# Reading a nanobody interface on ribosomal protein uL30

The target is large ribosomal subunit protein uL30, from the Terrabacteria group.

Target sequence: MSETQAGTLRITLVRSTIGRPADQGRTVASLGLRKLHSSVERPDNPSIRGMVTKIRHLLEVEELPAVAQPKTKRGAKKTDGAVRSDA

Starting nanobody, numbered sequentially along the chain: QVQLQESGGGLVQAGGSLRLSCAASERDYIINEAGWFRQAPGREREFLAQIGSDAGSTYYAESVKDRTTISRDNAKNTVYLEMNNLNADDTGIYFCAAKIAPPSDPDDDPEYWGQGTQVTVSS

The two are predicted to dock like this:
Amino acid sequence: MSETQAGTLRITLVRSTIGRPADQGRTVASLGLRKLHSSVERPDNPSIRGMVTKIRHLLEVEELPAVAQPKTKRGAKKTDGAVRSDA
Amino acid sequence: QVQLQESGGGLVQAGGSLRLSCAASERDYIINEAGWFRQAPGREREFLAQIGSDAGSTYYAESVKDRTTISRDNAKNTVYLEMNNLNADDTGIYFCAAKIAPPSDPDDDPEYWGQGTQVTVSS
Repeated sequence: MSETQAGTLRITLVRSTIGRPADQGRTVASLGLRKLHSSVERPDNPSIRGMVTKIRHLLEVEELPAVAQPKTKRGAKKTDGAVRSDA
Repeated sequence: QVQLQESGGGLVQAGGSLRLSCAASERDYIINEAGWFRQAPGREREFLAQIGSDAGSTYYAESVKDRTTISRDNAKNTVYLEMNNLNADDTGIYFCAAKIAPPSDPDDDPEYWGQGTQVTVSS
């Protein structure tokens, strides 16, 4: 059984960084945005949201729906084999 | 090596228009995006307009939006600013700034600034 729960933000640079304080350009670069009107998809987490908030005036942001994420239980483990065969 | 050069400044009568040009000194260094700014003495530099690599990708400061046009001619690798209905508050040094891709690395587009061109609006 498999599902993915992480949400994703699609972030587009819509205002130029020309002439703006350098920390804004560094934040744009840290998000992976290199050119005006380029887009990236990043995980929706507090670190990414913090960067987006800092430069929200330069961005268009689309929240992509979370896809179902698997619970921590992986497929059947060979627990019996691993314990006995080893060691 | 590559430089931006503004032209078209000078003395303009109130109610008149200006048309500024901004060109990269090397034709194979492509202007990817550009902006126009101005600065009056003792004041902070003010954003006026920006244009992306596509001529339709424009954005304007609200204070000048109704009388300002930014455009580009990709064949000449040149960006233009036209502003109409000038008044004394439009006096200042006008700067072009651009991100310019070197021919050796089209994914690199460092930021360059022109020296500025003086526009003086007289009554």

All structures and outcomes here are computed predictions, and none has been checked by experiment.

## Around target I18, R15 and S16

The first mutant, A34->R/A98->S, ranks far worse than the starting design, which remains the baseline. Both binder alanines, in CDR1 and CDR3 respectively, graze target I18, and after the edits the model cannot place the nanobody with confidence. A long, charged arginine may be hard to fit beside that hydrophobic side chain, though the serine could contribute too.

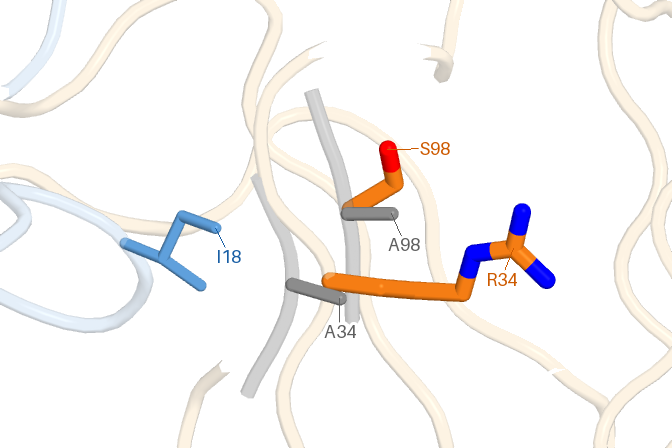
A34->R/A98->S near target I18, laid onto the earlier pose, with old side chains in gray, new ones in orange and target residues in blue. Here and below, any dashes link polar atoms that lie close in one sampled model; the text goes by what most predictions agree on, which may be fewer bonds.

Y59->R/A98->H is much less likely to bind, by the model, and is dropped. In the baseline, Y59 of CDR2 lies against target R15 and hydrogen-bonds to it. The mutant has no reliable pose to inspect, but an arginine here would bring like charges together, while histidine at binder position 98 might crowd target I18.

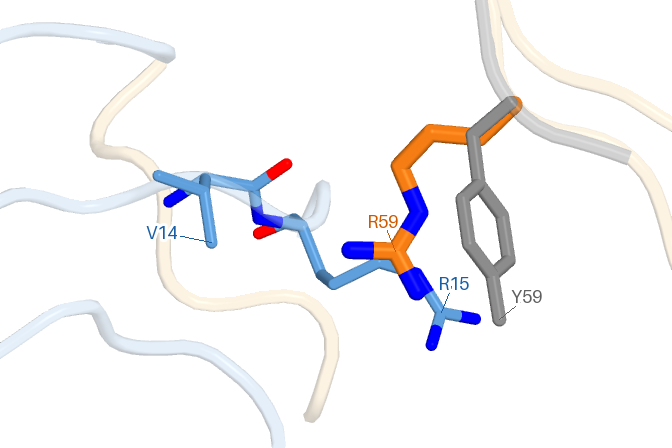
Y59->R laid onto the earlier pose, beside target V14 and R15.

With N32->F/G35->I/D109->T, the ranking stays about the same and the baseline stands. In CDR1, F32 now rests on target K35 and I35 on target S16 and I18, where the old residues made only glancing contact. Binder Q50 also picks up target L36. Against that, framework F37 loses target I18, and T109 in CDR3 gives up a faint touch on target K35. The added bulk may partly trade one contact for another.

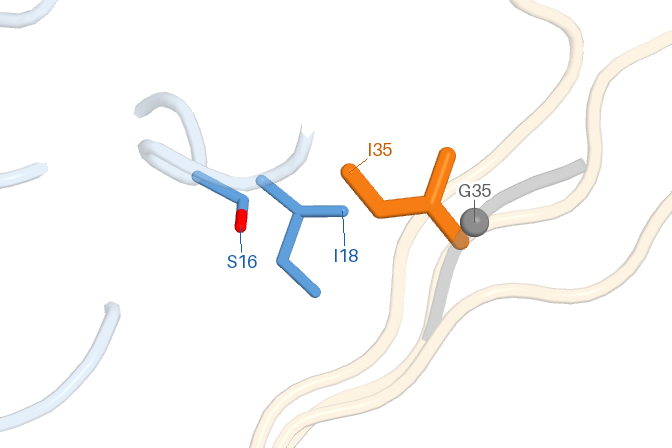
G35->I with target S16 and I18.

E33->N/D109->W is expected to reduce affinity sharply and is not kept. E33 in CDR1 hydrogen-bonds to target S16 and to the backbone of target L36, and also lies against that leucine, whereas binder D109 only brushes target K35. Asparagine is shorter and uncharged, so it may fail to reach the glutamate's partners. No dependable complex emerges, however, and the bulky tryptophan could share the blame.

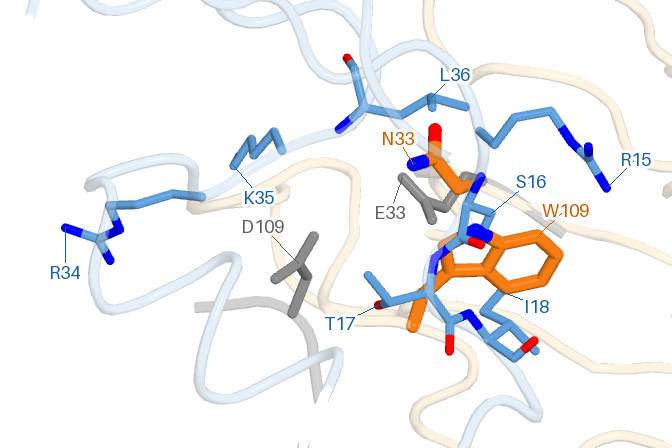
E33->N/D109->W laid onto the earlier pose, among target residues including S16, K35 and L36.

## CDR2 against target L36 and R15

G52->S/Y59->F ranks better and becomes the baseline. Binder G52 hardly reaches target L36, while serine has enough side chain to settle against it. At binder position 59, phenylalanine keeps the ring on target R15 but loses the tyrosine's hydrogen bond, so that bond appears dispensable. Filling a small gap beside the leucine is a plausible source of the gain, although the edits are not tested separately.

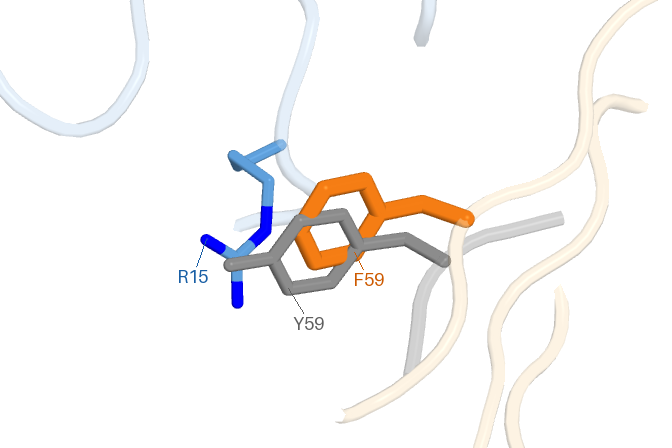
Y59->F beside target R15.

F59->Y/K99->L ranks worse, so the baseline is unchanged. K99 in CDR3 lies along target I18 and hydrogen-bonds to target T17, a pairing suited to its hydrocarbon stem and polar tip. Leucine preserves only the packing. The restored tyrosine meets target R15 without regaining its hydrogen bond, and binder S52 comes away from target L36. Either lost interaction could account for the decline.

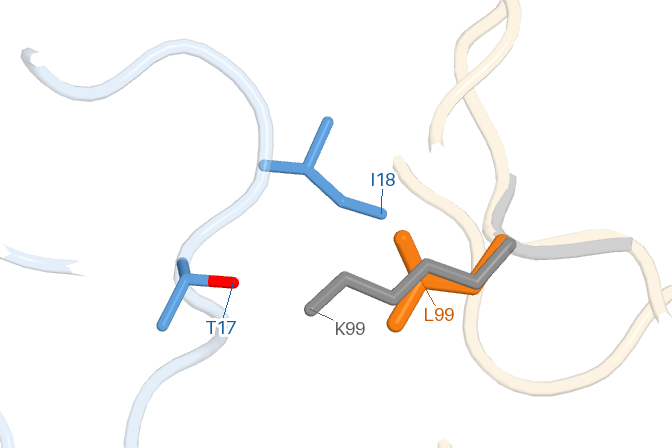
K99->L with target T17 and I18.

By the model, I51->L/S52->R/D107->N is far less likely to bind, and it is set aside. In the baseline, binder I51 skims target L36, S52 sits against it, and D107 in CDR3 makes a salt bridge and a backbone hydrogen bond with target R34. The mutant cannot be placed convincingly. Arginine may be too large for position 52, and neutral asparagine cannot maintain the salt bridge.

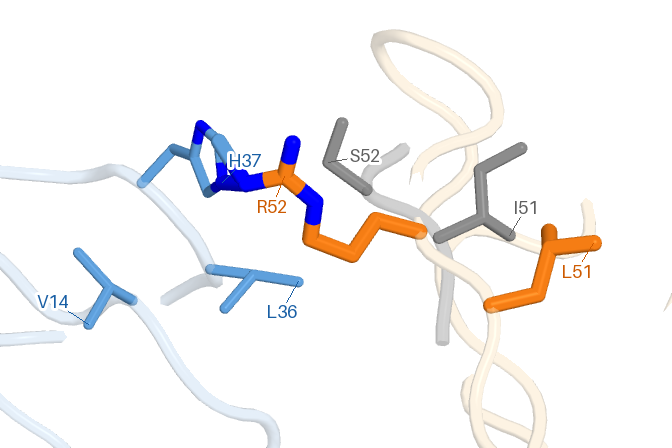
I51->L/S52->R near target V14, L36 and H37.

Q50->E/F59->Y/D109->E is expected to enhance affinity, and all three edits enter the baseline. Binder Q50 touches target R15 and hydrogen-bonds to the backbone of target V14 and S16. Glutamate, nearly the same shape, gives up the V14 bond but keeps the S16 bond, packs against R15 and S16, and adds a salt bridge to R15. That charge pairing is the likeliest explanation, since binder Y59 packs much as phenylalanine does and E109 only grazes target R34 and K35. Framework W113 loses its contact with target I18 along the way.

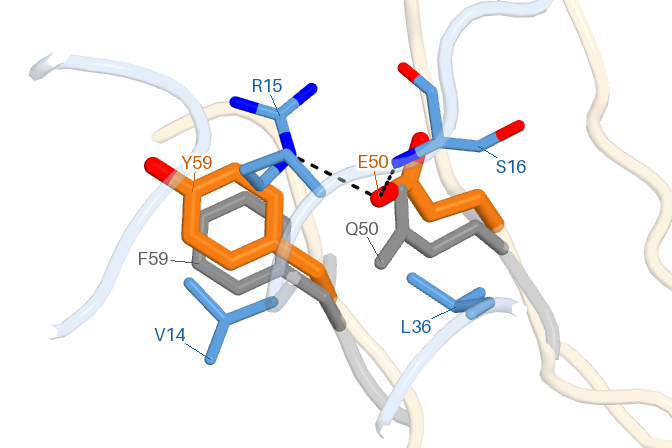
Q50->E/F59->Y with target V14, R15, S16 and L36.

## Target H37 and the loop from V14 to G19

S57->R/E111->V leaves predicted affinity essentially unchanged and is not adopted. Arginine at CDR2 position 57 stays against target H37 but lacks the serine's hydrogen bond. In CDR3, valine retains the contact of E111 with target I18 but cannot hydrogen-bond to the backbone of target G19. Either these bonds matter little, or a benefit from one edit hides a cost from the other.

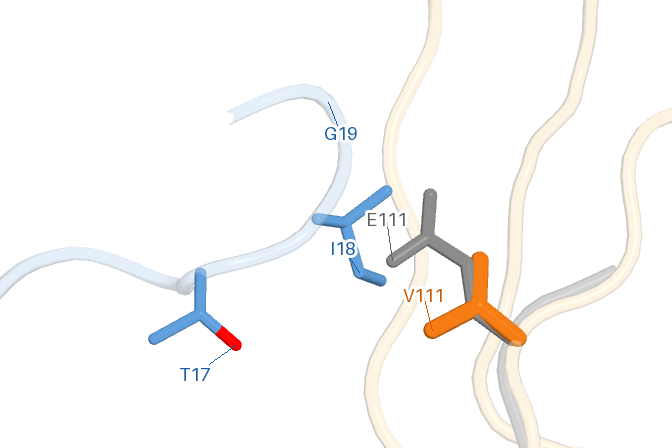
E111->V beside target T17, I18 and G19.

A large reduction in affinity is expected for E50->Q/S57->D, and the baseline stays. The model finds no trustworthy arrangement for this mutant. Glutamine removes the charge that pairs with target R15, and aspartate puts a carboxylate where serine hydrogen-bonds to target H37. Earlier designs dock with Q50, so the lost salt bridge may not be the whole explanation.

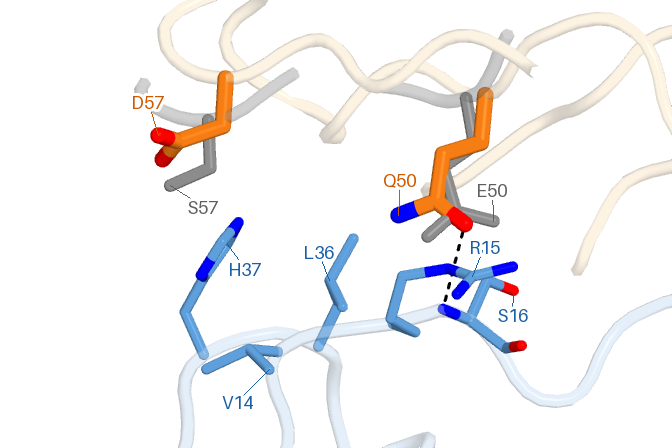
E50->Q/S57->D among target residues including R15, S16 and H37.

S52->W/S57->N ranks far worse and is discarded. Binder W52 keeps the contact with target L36 and extends to target H37, while N57 touches that histidine without the serine's hydrogen bond. These contacts do not readily explain so large a drop, since the mutant with R57 loses the same bond at no net cost. One possibility is that the indole is too bulky for this spot.

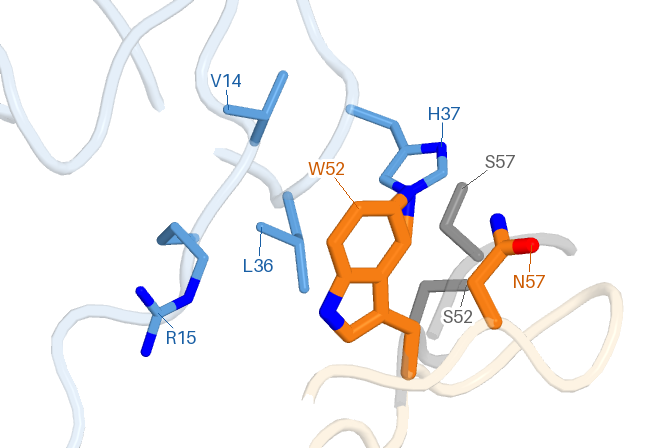
S52->W/S57->N with target V14, R15, L36 and H37.

A34->T/S57->D/Y59->L makes binding much less likely, by the model, and none of it is carried forward. The edits put a branched residue near target I18, replace the serine that bonds to target H37, and remove the ring lying on target R15. No credible pose remains. Both mutants containing D57 share this result, which casts suspicion on the aspartate without isolating it.

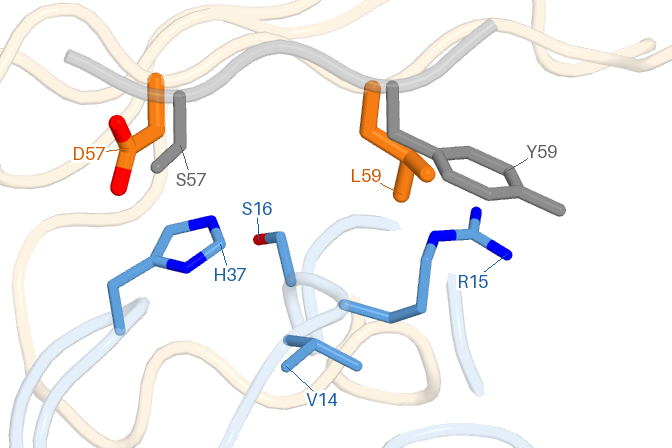
S57->D/Y59->L laid onto the earlier pose, with target V14, R15, S16 and H37.

Y59->L/A98->G ranks worse, leaving the baseline in place. Leucine still contacts target R15, and glycine, like alanine, is only just within reach of target I18. The notable change is indirect: binder E50 loses its salt bridge to R15. A flat ring at position 59 may help hold the arginine where the glutamate can meet it, although extra flexibility from the glycine could also matter.

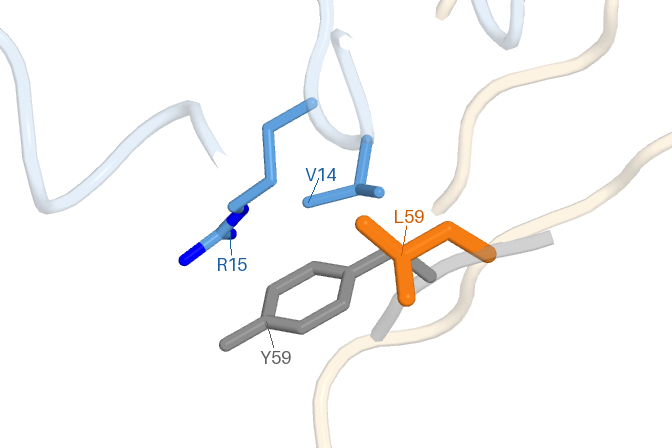
Y59->L beside target V14 and R15.

A34->V/G35->S/S52->K is expected to reduce affinity greatly and is rejected. The CDR1 edits enlarge small residues at the edge of target I18, and lysine replaces the serine against target L36. With no well-defined complex, the cause is uncertain. Still, arginine, tryptophan and lysine at binder position 52 all accompany large losses, which suggests limited room there.

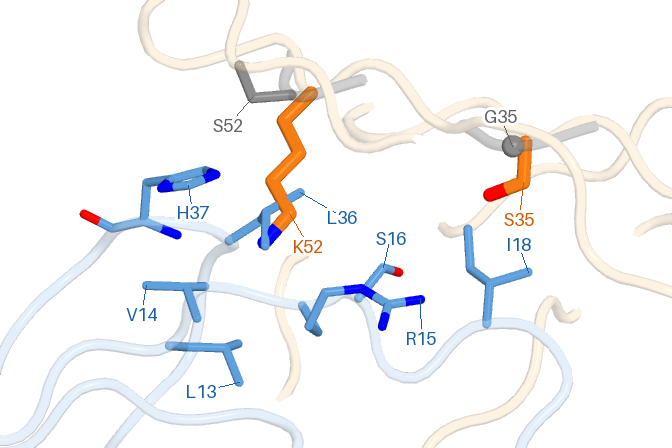
G35->S/S52->K laid onto the earlier pose, among target residues including S16, I18 and L36.

## Binder position 57 and its CDR2 neighbours

D28->T/S57->R is more likely to bind, by the model, and takes over as the baseline. Position 28 in CDR1 makes no consistent target contact before or after the edit. Binder R57 lies against target H37 and this time hydrogen-bonds to it, as serine does, so the contacts alone do not explain the gain. The longer side chain may fit better, a benefit that E111->V could have masked earlier, but an indirect effect of removing the aspartate is also possible.

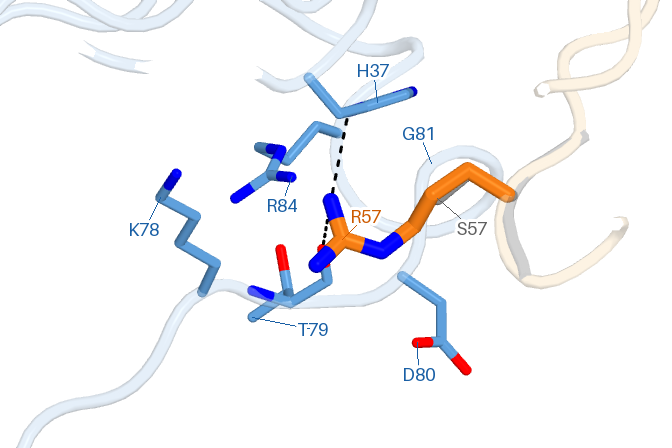
S57->R with the old binder laid onto the new pose, showing target H37, K78 to G81 and R84.

R57->Y/A97->P ranks about level with the baseline and is not taken up. Tyrosine stays against target H37 without the hydrogen bond, and proline in CDR3 turns a marginal contact with target I18 into closer packing. Elsewhere, binder S52 regains packing on target L36, while framework W113 loses target G19. Position 57 seems able to accept another large side chain, at least alongside this proline.

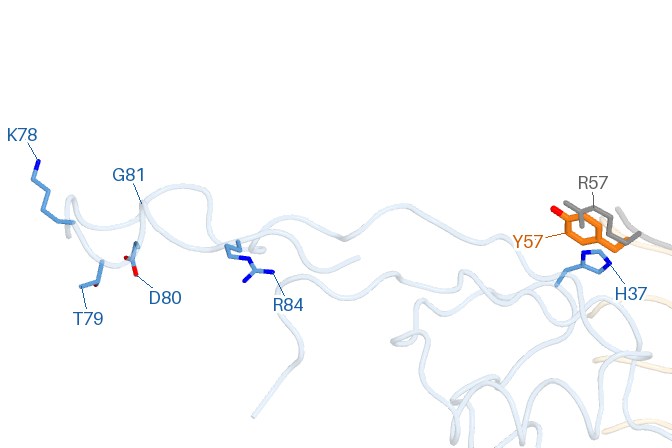
R57->Y with target H37, K78 to G81 and R84.

E50->Q/R57->S restores two starting residues and ranks far worse, so the baseline holds. Serine still touches and hydrogen-bonds to target H37. Glutamine bonds to the backbone of target V14 and S16 and lies against target R15 and L36, and binder W113 recovers target I18. The interface thus looks well populated, but the salt bridge to R15 is gone. This supports an important role for the charge at position 50, though losing R57 may contribute.

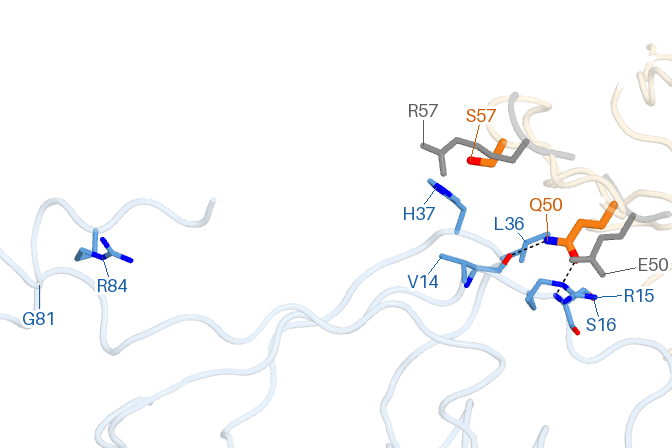
E50->Q/R57->S among target residues including V14, R15, S16, L36 and H37.

## The whole interface

The best design overall carries D28->T/Q50->E/G52->S/S57->R/D109->E, with position 59 back at its original tyrosine. It ranks far better than the start, and its interface is predicted with moderate confidence.

Final sequence: QVQLQESGGGLVQAGGSLRLSCAASERTYIINEAGWFRQAPGREREFLAEISSDAGRTYYAESVKDRTTISRDNAKNTVYLEMNNLNADDTGIYFCAAKIAPPSDPDDEPEYWGQGTQVTVSS

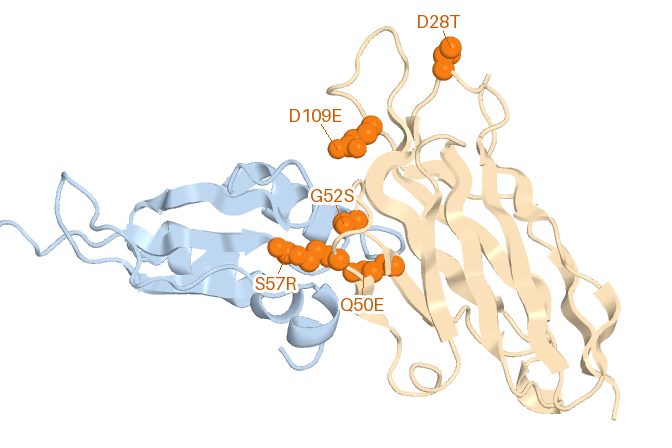
The whole final complex, with the target in pale blue, the binder in pale orange and side chains that differ from the start as orange spheres.

The predictions favor a binder that meets target R15 with both a negative charge and an aromatic ring: glutamate at position 50, and tyrosine or phenylalanine at 59. Nearby, they favor a small residue such as serine at 52, close to target L36, and arginine at 57 against target H37, where tyrosine also appears tolerated.

The rest of the modelled interface comes from the starting nanobody. Binder E33 links target S16 and L36, while framework F37 and W113 supply aromatic surfaces for target I18 and G19 respectively. Binder K99 and E111 offer long side chains that rest on target I18 and hydrogen-bond to its neighbours, with better evidence for keeping the lysine than the glutamate.

The predictions argue against neutralizing binder E50, shortening E33, enlarging A34, placing bulky residues at 52 or aspartate at 57, and replacing the ring at 59 with leucine or arginine. Each warning rests on mutants with several edits, so those that recur, at positions 34, 50, 52, 57 and 59, deserve the most weight.